# Substitutions in a nanobody against a YolD-like protein

We start with a nanobody of 124 residues, modelled against a YolD-like protein from Bacillaceae.

The target sequence: MVNDRGSIKWTSLMLPEHVELLRGIHESNKKVTKPILDEQEIEHINQQLIHADEQGSTIEVSVYEDGIIQKYSGSVQINKMEKTIKLNRHTFSFENILSVE

The starting nanobody: QVQLVESGGGLVQAGGSLRLSCAASRRLSSNFVVAWFRQAPGKEREFVAKILWGRGGTTYGDSVKGRFTISRDKGKNTVYLQMDSLKPEDTAVYYCAARDLRDLLFINTEYAYWGQGTQVTVSS

Predicted structure:
């Protein structure tokens, strides 16, 4: 679709990756307090991470960073000593993982 | 890396009350569980109660349910065990223990940090 200035370049340059980036920027303006999980929620996350790492499964994680909750998908590698997971090109601290699907 | 110091033990008559305290050496994160265990001479260590530092959820062992209350004070970085209606069978050394639920090296209910214990003696 064309804007008021008739520039089709704006719409034709909106790659799916650019749409996801813009949606992420919009969502990052909605800061929230870090959710505090109960014991069952934390143990469930731990079990799902361990299982996915063992099976090489693709999972989706919700991660808290700087007041923002975002979702990432991919295969997981656990680093128990560093208390992190690596999900594709991203590394996250265990403390910031809020859910696993 | 966390030191736990118990206090409040002593001698009490059956039917009496006692409050134990467990002070942590540093601020605990919301993911910590702090628990009380007890061990009488010649017996295995027994779970008494636990509390999740962040949400405050509690769990009690069957033998103390209804008589003991675990609580915490985040400002004092301390966990309490209020023991009411004490019985001679409650006589034991009481230990405070803590674990970080996010520490995957210590899954399977292992507690990484332990206090030295405080003696509770209930006379008949």
């Amino acid at each position: 679709m064309v804007n008021d200035r008739g520039s089709i370049k704006w719409t034709s340059l909106m790659l799916p990756e650019h749409v996801e980036l813009l949606r992420g920027i919009h969502e990052s303006n909605k800061k929230v307090t870090k959710p505090i999980l109960d014991e069952q929620e934390i143990e469930h996350i731990n079990q799902q991470l361990i299982h996915a790492d063992e099976q090489g499964s693709t999972i989706e994680v919700s991660v808290y960073e700087d007041g923002i909750i975002q979702k990432y998908s991919g295969s997981v590698q656990i680093n128990k000593m560093e208390k992190t997971i690596k999900l594709n090109r991203h590394t996250f601290s265990f403390e910031n993982i809020l859910s696993v699907e | 890396q966390v030191q736990l110091v118990e206090s409040g033990g002593g001698l009490v008559q059956a039917g009496g009350s006692l409050r134990l305290s467990c002070a942590a050496s540093r601020r605990l994160s919301s993911n910590f569980v702090v628990a009380w265990f007890r061990q009488a001479p010649g017996k295995e260590r027994e779970f008494v109660a636990k509390i999740l530092w962040g949400r405050g959820g509690t769990t009690y062992g069957d033998s103390v349910k209804g008589r003991f209350t675990i609580s915490r004070d985040k400002g004092k970085n301390t966990v309490y065990l209020q023991m009411d209606s004490l019985k001679p069978e409650d006589t034991a050394v009481y230990y405070c223990a803590a674990r970080d639920l996010r520490d995957l090296l210590f899954i399977n209910t292992e507690y990484a940090y332990w206090g030295q214990g405080t003696q509770v003696t209930v006379s008949s």

Every structure here is computed, and every verdict on binding is a prediction drawn from a modelled interface, not a measurement. Numbering runs sequentially along each chain, with no antibody scheme.

The nanobody leans on CDR2 and CDR3. In CDR2, K50 and R55 form salt bridges with the target's E39 and E41. In CDR3, residues 101 to 105 lie across the target's helical I42, N46 and F94 and reach its K80, M81 and K83. Each round modifies the baseline, our best design so far.

## Round 1: L101->I

We begin in CDR3, where L101 rests against the target's E39 and I42 and hydrogen-bonds through its backbone to N46. With isoleucine, predicted affinity is much lower. The model finds no reliable placement. The two residues are equally large and greasy, so isoleucine's branch next to the backbone may be the problem.

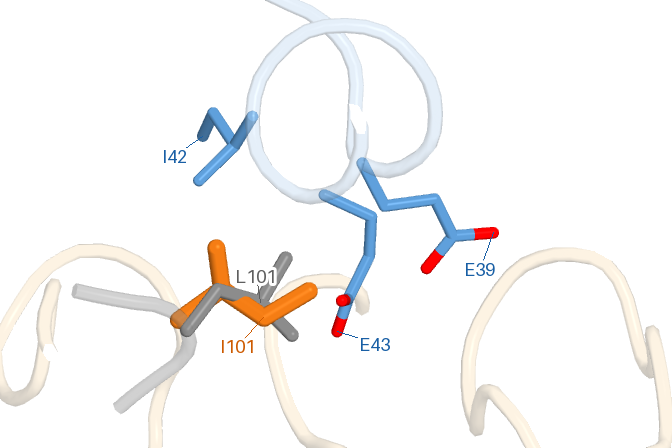
L101->I beside the target's E39, I42 and E43, with the old side chain gray, the new one orange and target residues blue. Only one of the repeated predictions is pictured each time, with dashes for its possible hydrogen bonds; only those that persist from model to model count as bonds in the text.

## Round 2: L101->T

Now the same leucine, over the target's E39 and I42, becomes a smaller, polar threonine. This variant scores far below the baseline. Its pose is uncertain too. Threonine shares that early branch and offers less nonpolar surface, and either could spoil the fit.

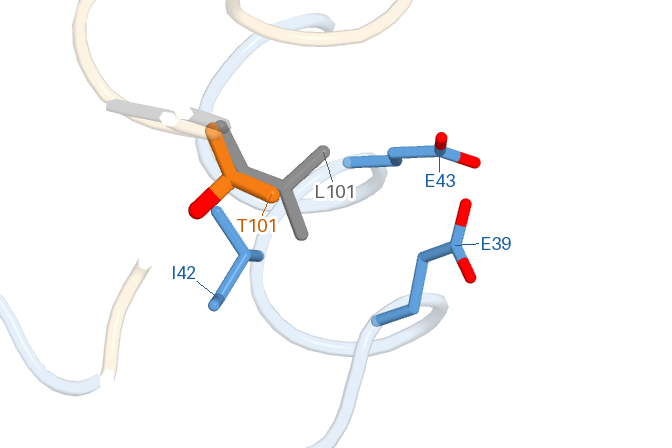
L101->T overlaid on the earlier design's pose, near the target's E39, I42 and E43.

## Round 3: R99->G/R102->M

Two CDR3 arginines change together. R99 only grazes the target's E43, while R102 lies against I42, F94 and E95 and hydrogen-bonds to the backbones of F94 and I97. The pair is predicted to bind much more weakly. We get no dependable pose. Removing two positive charges near acidic residues could hurt, as could a floppier loop, but we cannot divide the blame.

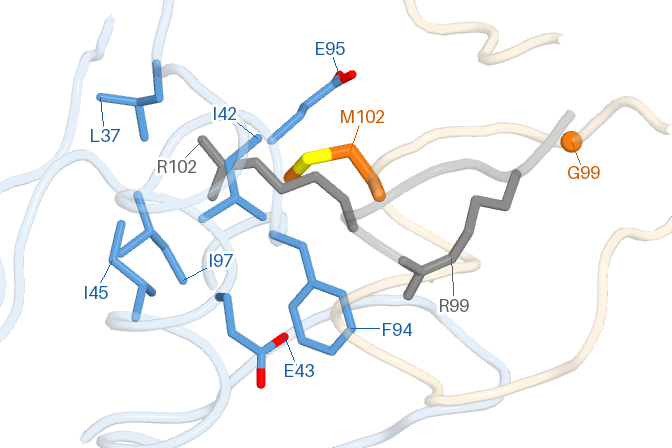
R99->G/R102->M with the target's I42, E43, F94 and E95.

## Round 4: L104->Y

L104, in CDR3, nestles among the target's N46, K80 and F94. With tyrosine there, predicted binding is reduced. The complex cannot be placed with confidence, though a plausible reading is that a long, rigid ring fits this space less well than leucine.

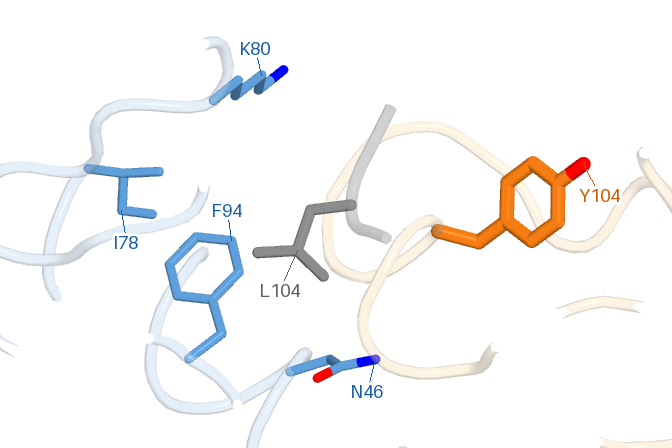
L104->Y among the target's N46, I78, K80 and F94.

## Round 5: R102->A

Here R102 alone is cut back, giving up the side chain that reaches the target's I42, F94 and E95. We expect a much weaker binder. No clear pose emerges; a methyl group probably leaves too much of this site empty.

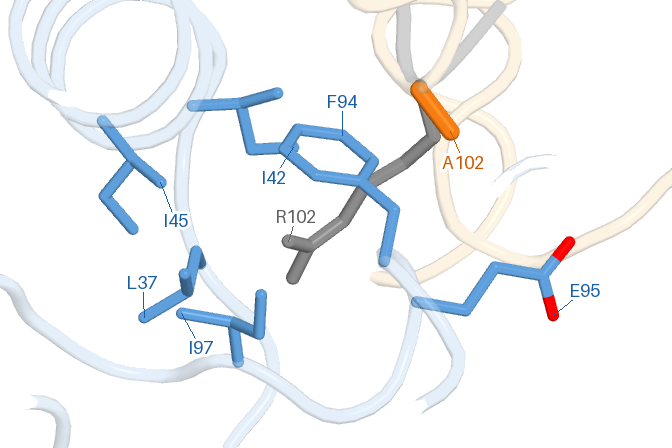
R102->A facing the target's I42, F94, E95 and I97.

## Round 6: G57->S

Over in CDR2, G57 has no lasting contact with the target. With serine, predicted affinity is higher. The new residue hydrogen-bonds to the target's D38, and a small hydroxyl is a natural partner for a carboxylate, which likely explains the gain. S57 joins the baseline.

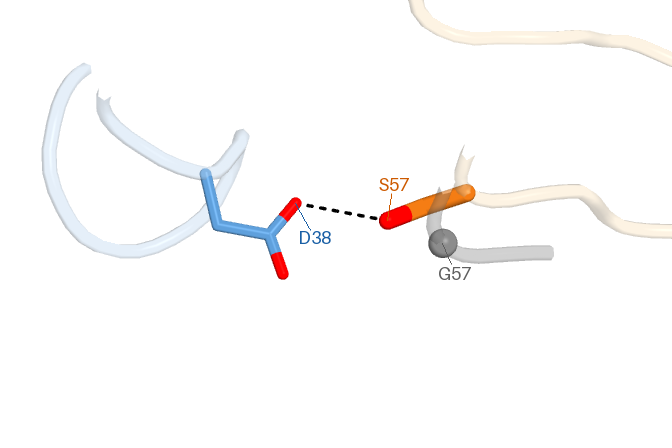
G57->S beside the target's D38.

## Round 7: R102->L

Back at R102, leucine replaces the side chain that touches the target's I42, F94 and E95 and bonds to its backbone. Predicted binding is essentially unchanged. L102 still meets F94 and E95, but the pose moves. The nanobody's R55 and D103 lose their salt bridges to the target's E41 and K83, and its L104 leaves the target's I78. Nonpolar contact may compensate, so positive charge seems dispensable here. We keep arginine in the baseline.

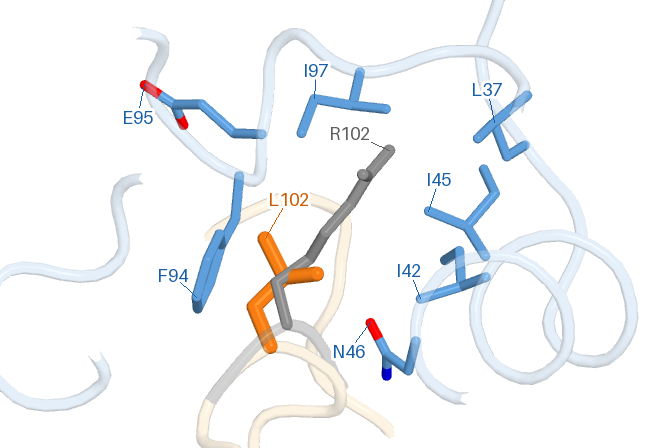
R102->L near the target's I42, N46, F94 and E95.

## Round 8: L101->E

This time L101, lying on the target's E39 and I42, takes a negative charge. The variant is expected to be a far weaker binder. There is no trustworthy pose, but repulsion from the target's E39 and E43 is a reasonable suspect, along with the loss of leucine's fit.

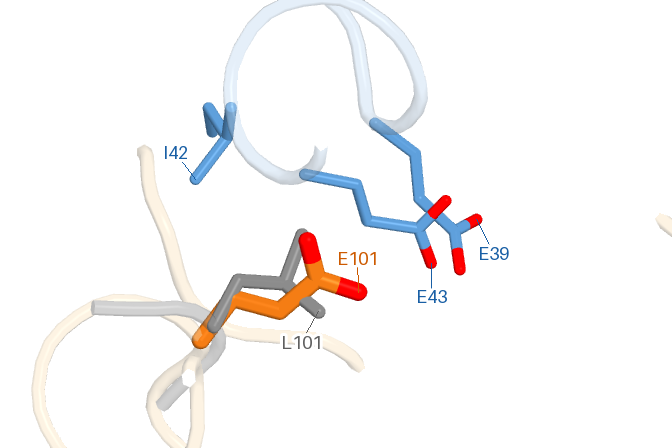
L101->E overlaid on the earlier design's pose, beside the target's E39, I42 and E43.

## Round 9: L52->I

In CDR2, L52 sits against the target's D38 and E39. Its isomer scores below the baseline. I52 keeps E39 but loses D38, which suggests that moving the branch costs useful reach along this loop.

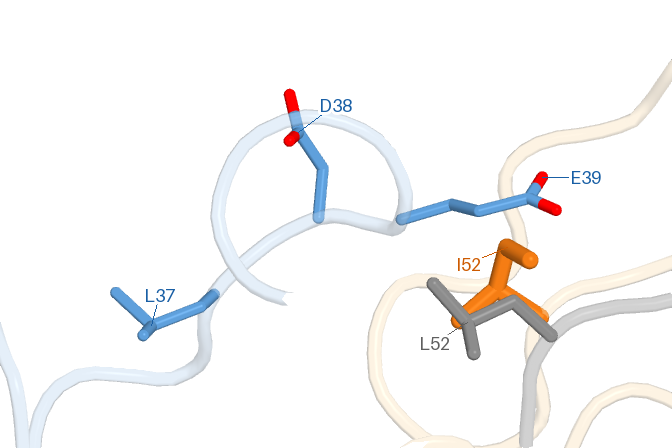
L52->I beside the target's L37, D38 and E39.

## Round 10: R102->S

Serine is next to replace R102 against the target's I42, F94 and E95. Predicted affinity is far lower. The model cannot settle on a pose. As with alanine, the side chain is probably too short, and a hydroxyl does not appear to make up for it.

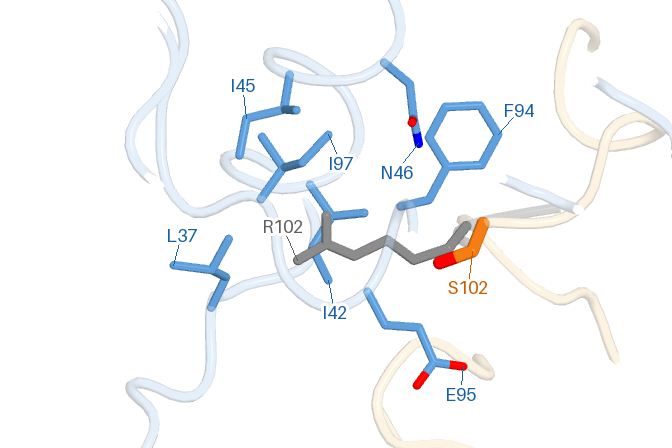
R102->S facing the target's I42, F94, E95 and I97.

## Round 11: N31->W

N31, in CDR1, touches the target's I42. With tryptophan, the nanobody is predicted to bind far more weakly. Without a reliable pose we can only guess, but the large ring may crowd a surface that CDR3 also uses.

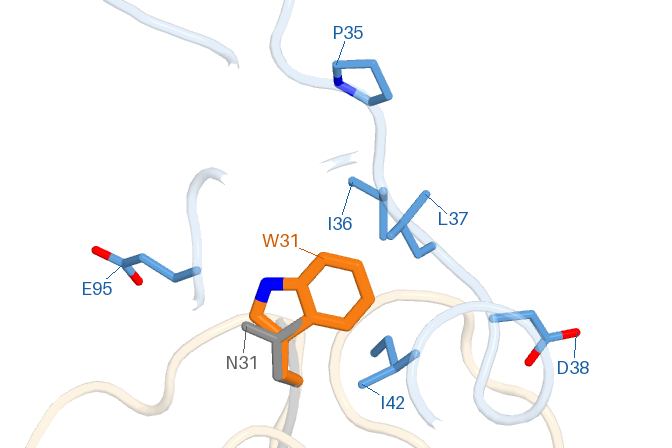
N31->W overlaid on the earlier design's pose, near the target's I36, L37, D38 and I42.

## Round 12: L52->H/R102->W

Now two loops change at once: L52 against the target's D38 and E39, and R102 against its I42, F94 and E95. Predicted binding is greatly improved, and this becomes the baseline.

H52 keeps both of leucine's neighbors and adds a hydrogen bond to the target's L37 backbone. W102 gives up arginine's backbone bonds but extends its contacts to the target's I45 and N46. A polar ring plausibly suits the acidic loop, and a broad aromatic ring the largely nonpolar helical patch, though this round cannot credit either alone.

The pose also shifts. The nanobody's R55 trades the target's E41 for E17, S57 loses its bond to D38, and D103 loses its salt bridge to K83.

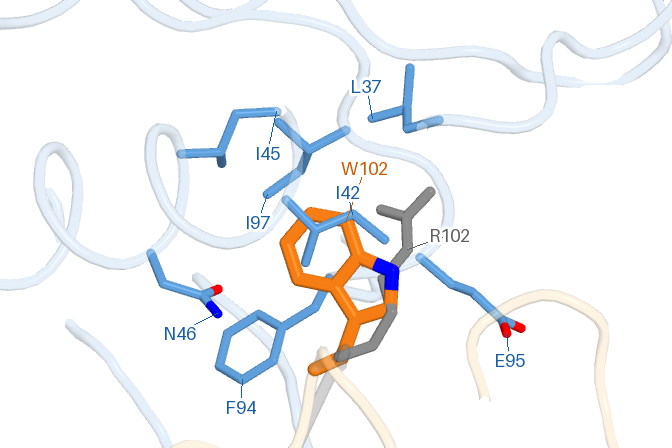
R102->W near the target's I42, I45, N46, F94 and E95, with the earlier binder overlaid on the variant's pose.

## Round 13: G54->F/T59->S

In CDR2, G54 just brushes the target's I36, and T59 leans on its R5. Changing both gives a design that scores far below the baseline. Its placement is unreliable. Phenylalanine may be too bulky for a spot that held glycine, but the substitutions are not tested separately.

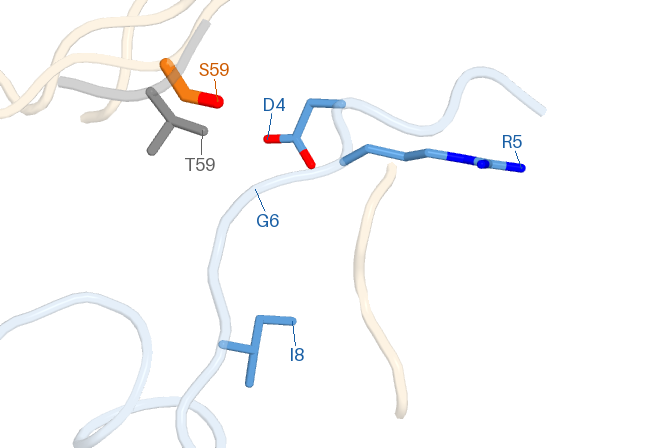
T59->S near the target's D4, R5, G6 and I8.

## Round 14: H52->G

Here we remove the side chain of H52, which contacts the target's D38 and E39 and bonds to the L37 backbone. Predicted affinity is lower. G52 makes no persistent contact, and the nanobody repositions: its R55 leaves the target's E17 for D38 and E41, and its I107 meets the target's I50. Those new contacts apparently cannot replace what histidine provides.

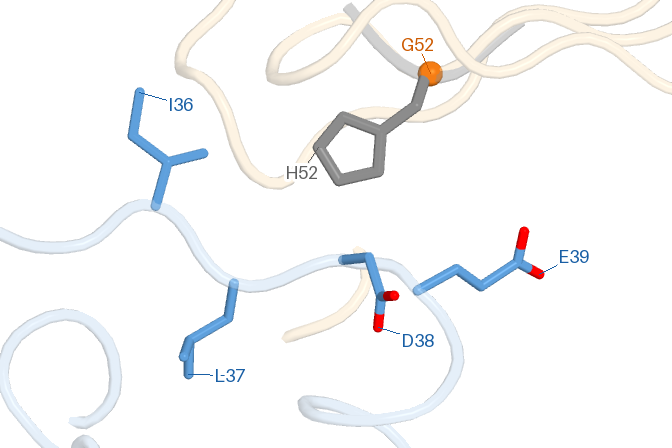
H52->G beside the target's I36, L37, D38 and E39.

## Round 15: R55->Y

R55, in CDR2, forms a salt bridge with the target's E17, bonds to the I36 backbone and lies along I36 and D38. The tyrosine variant is expected to be a much weaker binder. Y55 still touches I36 and D38, but both polar interactions are gone. So covering this surface seems insufficient without arginine's charge and hydrogen bonding.

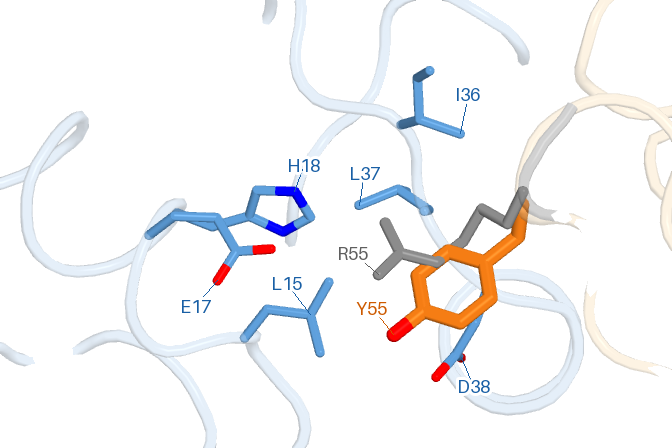
R55->Y near the target's E17, I36 and D38.

## Round 16: T59->V

T59, against the target's R5, becomes a valine of similar shape. The variant scores about level with the baseline. V59 has no stable contact, suggesting that touching R5 contributes little. Threonine stays.

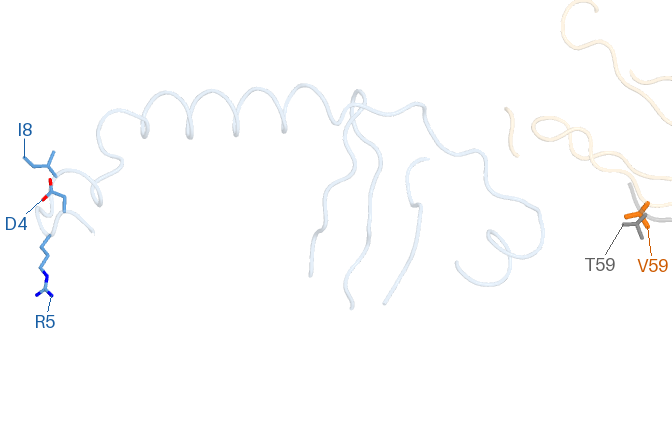
T59->V near the target's D4, R5 and I8.

## Round 17: T59->H/N108->L

Both residues meet the start of the target chain: T59 at R5, and CDR3's N108 at M1. Together, the substitutions sharply reduce predicted binding. H59 now touches the target's I8, while L108 leaves M1 and only skims E43 and Q47. The hold on the target's N-terminus may be disturbed, but we cannot say which substitution is responsible.

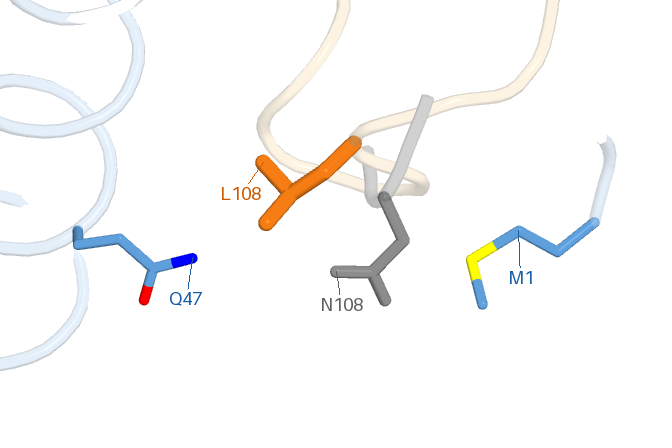
N108->L with the target's M1 and Q47.

## Round 18: W102->L

W102 spreads across the target's I42, I45, N46, F94 and E95. With leucine, predicted affinity is much lower, and no firm pose is found. Leucine matched arginine earlier, but here it replaces tryptophan in a design carrying H52. The comparison suggests that this arrangement depends on the ring's broad surface.

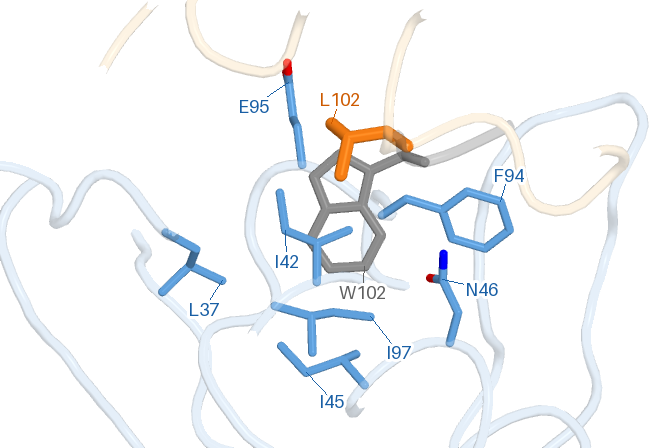
W102->L facing the target's I42, I45, N46, F94 and E95.

## Round 19: K50->R/W102->V

K50, in CDR2, forms salt bridges with the target's D4 and E39 and bonds to the D4 backbone, close to the like-charged R5. It changes along with W102, which covers the target's patch around I42 and F94. The result is predicted to bind far more weakly. The pose is unresolved. Losing the ring could be enough, judging by leucine, so we learn little about arginine at 50.

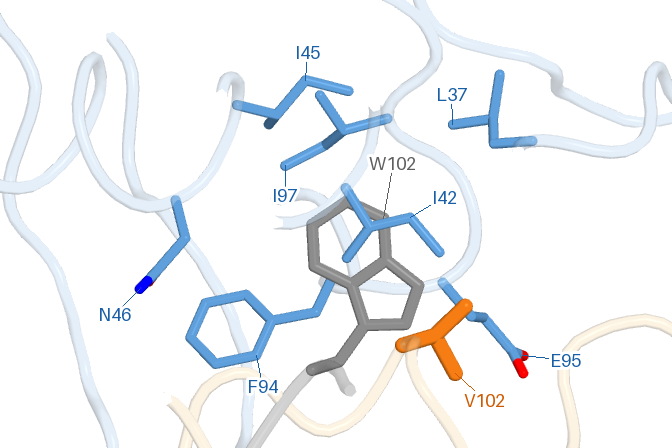
W102->V facing the target's I42, I45, N46, F94 and E95.

## The resulting design

The best design comes from round 12 and carries L52->H/G57->S/R102->W. It is predicted to bind much more tightly than the starting nanobody, with moderate confidence in the interface.

Its sequence: QVQLVESGGGLVQAGGSLRLSCAASRRLSSNFVVAWFRQAPGKEREFVAKIHWGRGSTTYGDSVKGRFTISRDKGKNTVYLQMDSLKPEDTAVYYCAARDLWDLLFINTEYAYWGQGTQVTVSS

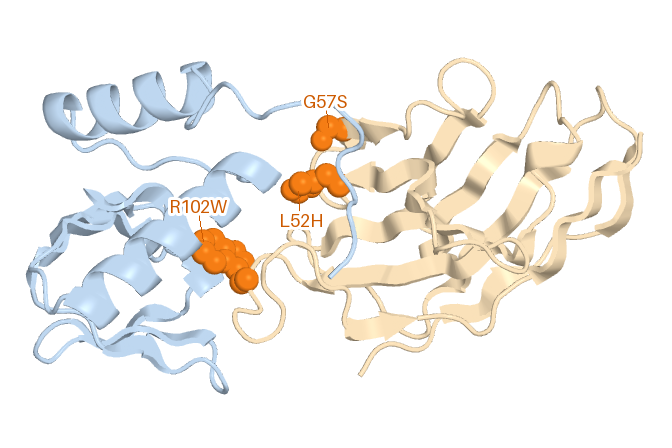
The final complex, with the target pale blue, the nanobody pale orange and side chains that differ from the start shown as orange spheres.

## What this target wants

First, the predictions favor a broad aromatic side chain at nanobody position 102, covering the target's I42, I45, N46, F94 and E95. They favor keeping leucine on either side, at 101 and 104.

Second, they favor polar partners along the target's I36 to E39: histidine at 52 for the L37 backbone, and arginine at 55 for the I36 backbone and nearby E17. Serine at 57 helps when introduced, although its bond to D38 does not survive in the final pose.

The final model also pairs the nanobody's K50 and R99 with the target's acidic D4 and E39, and lays framework and late CDR3 residues along the target's N-terminus. Those contacts are not tested singly, apart from T59, which tolerates valine.

What should we avoid? The predictions argue against small residues at 102, early branching or negative charge at 101, isoleucine or glycine at 52, tyrosine at 55 or 104, and tryptophan at 31. They favor aromatic bulk where the target offers a wide nonpolar patch, and hydrogen bonds and positive charge along its acidic surface.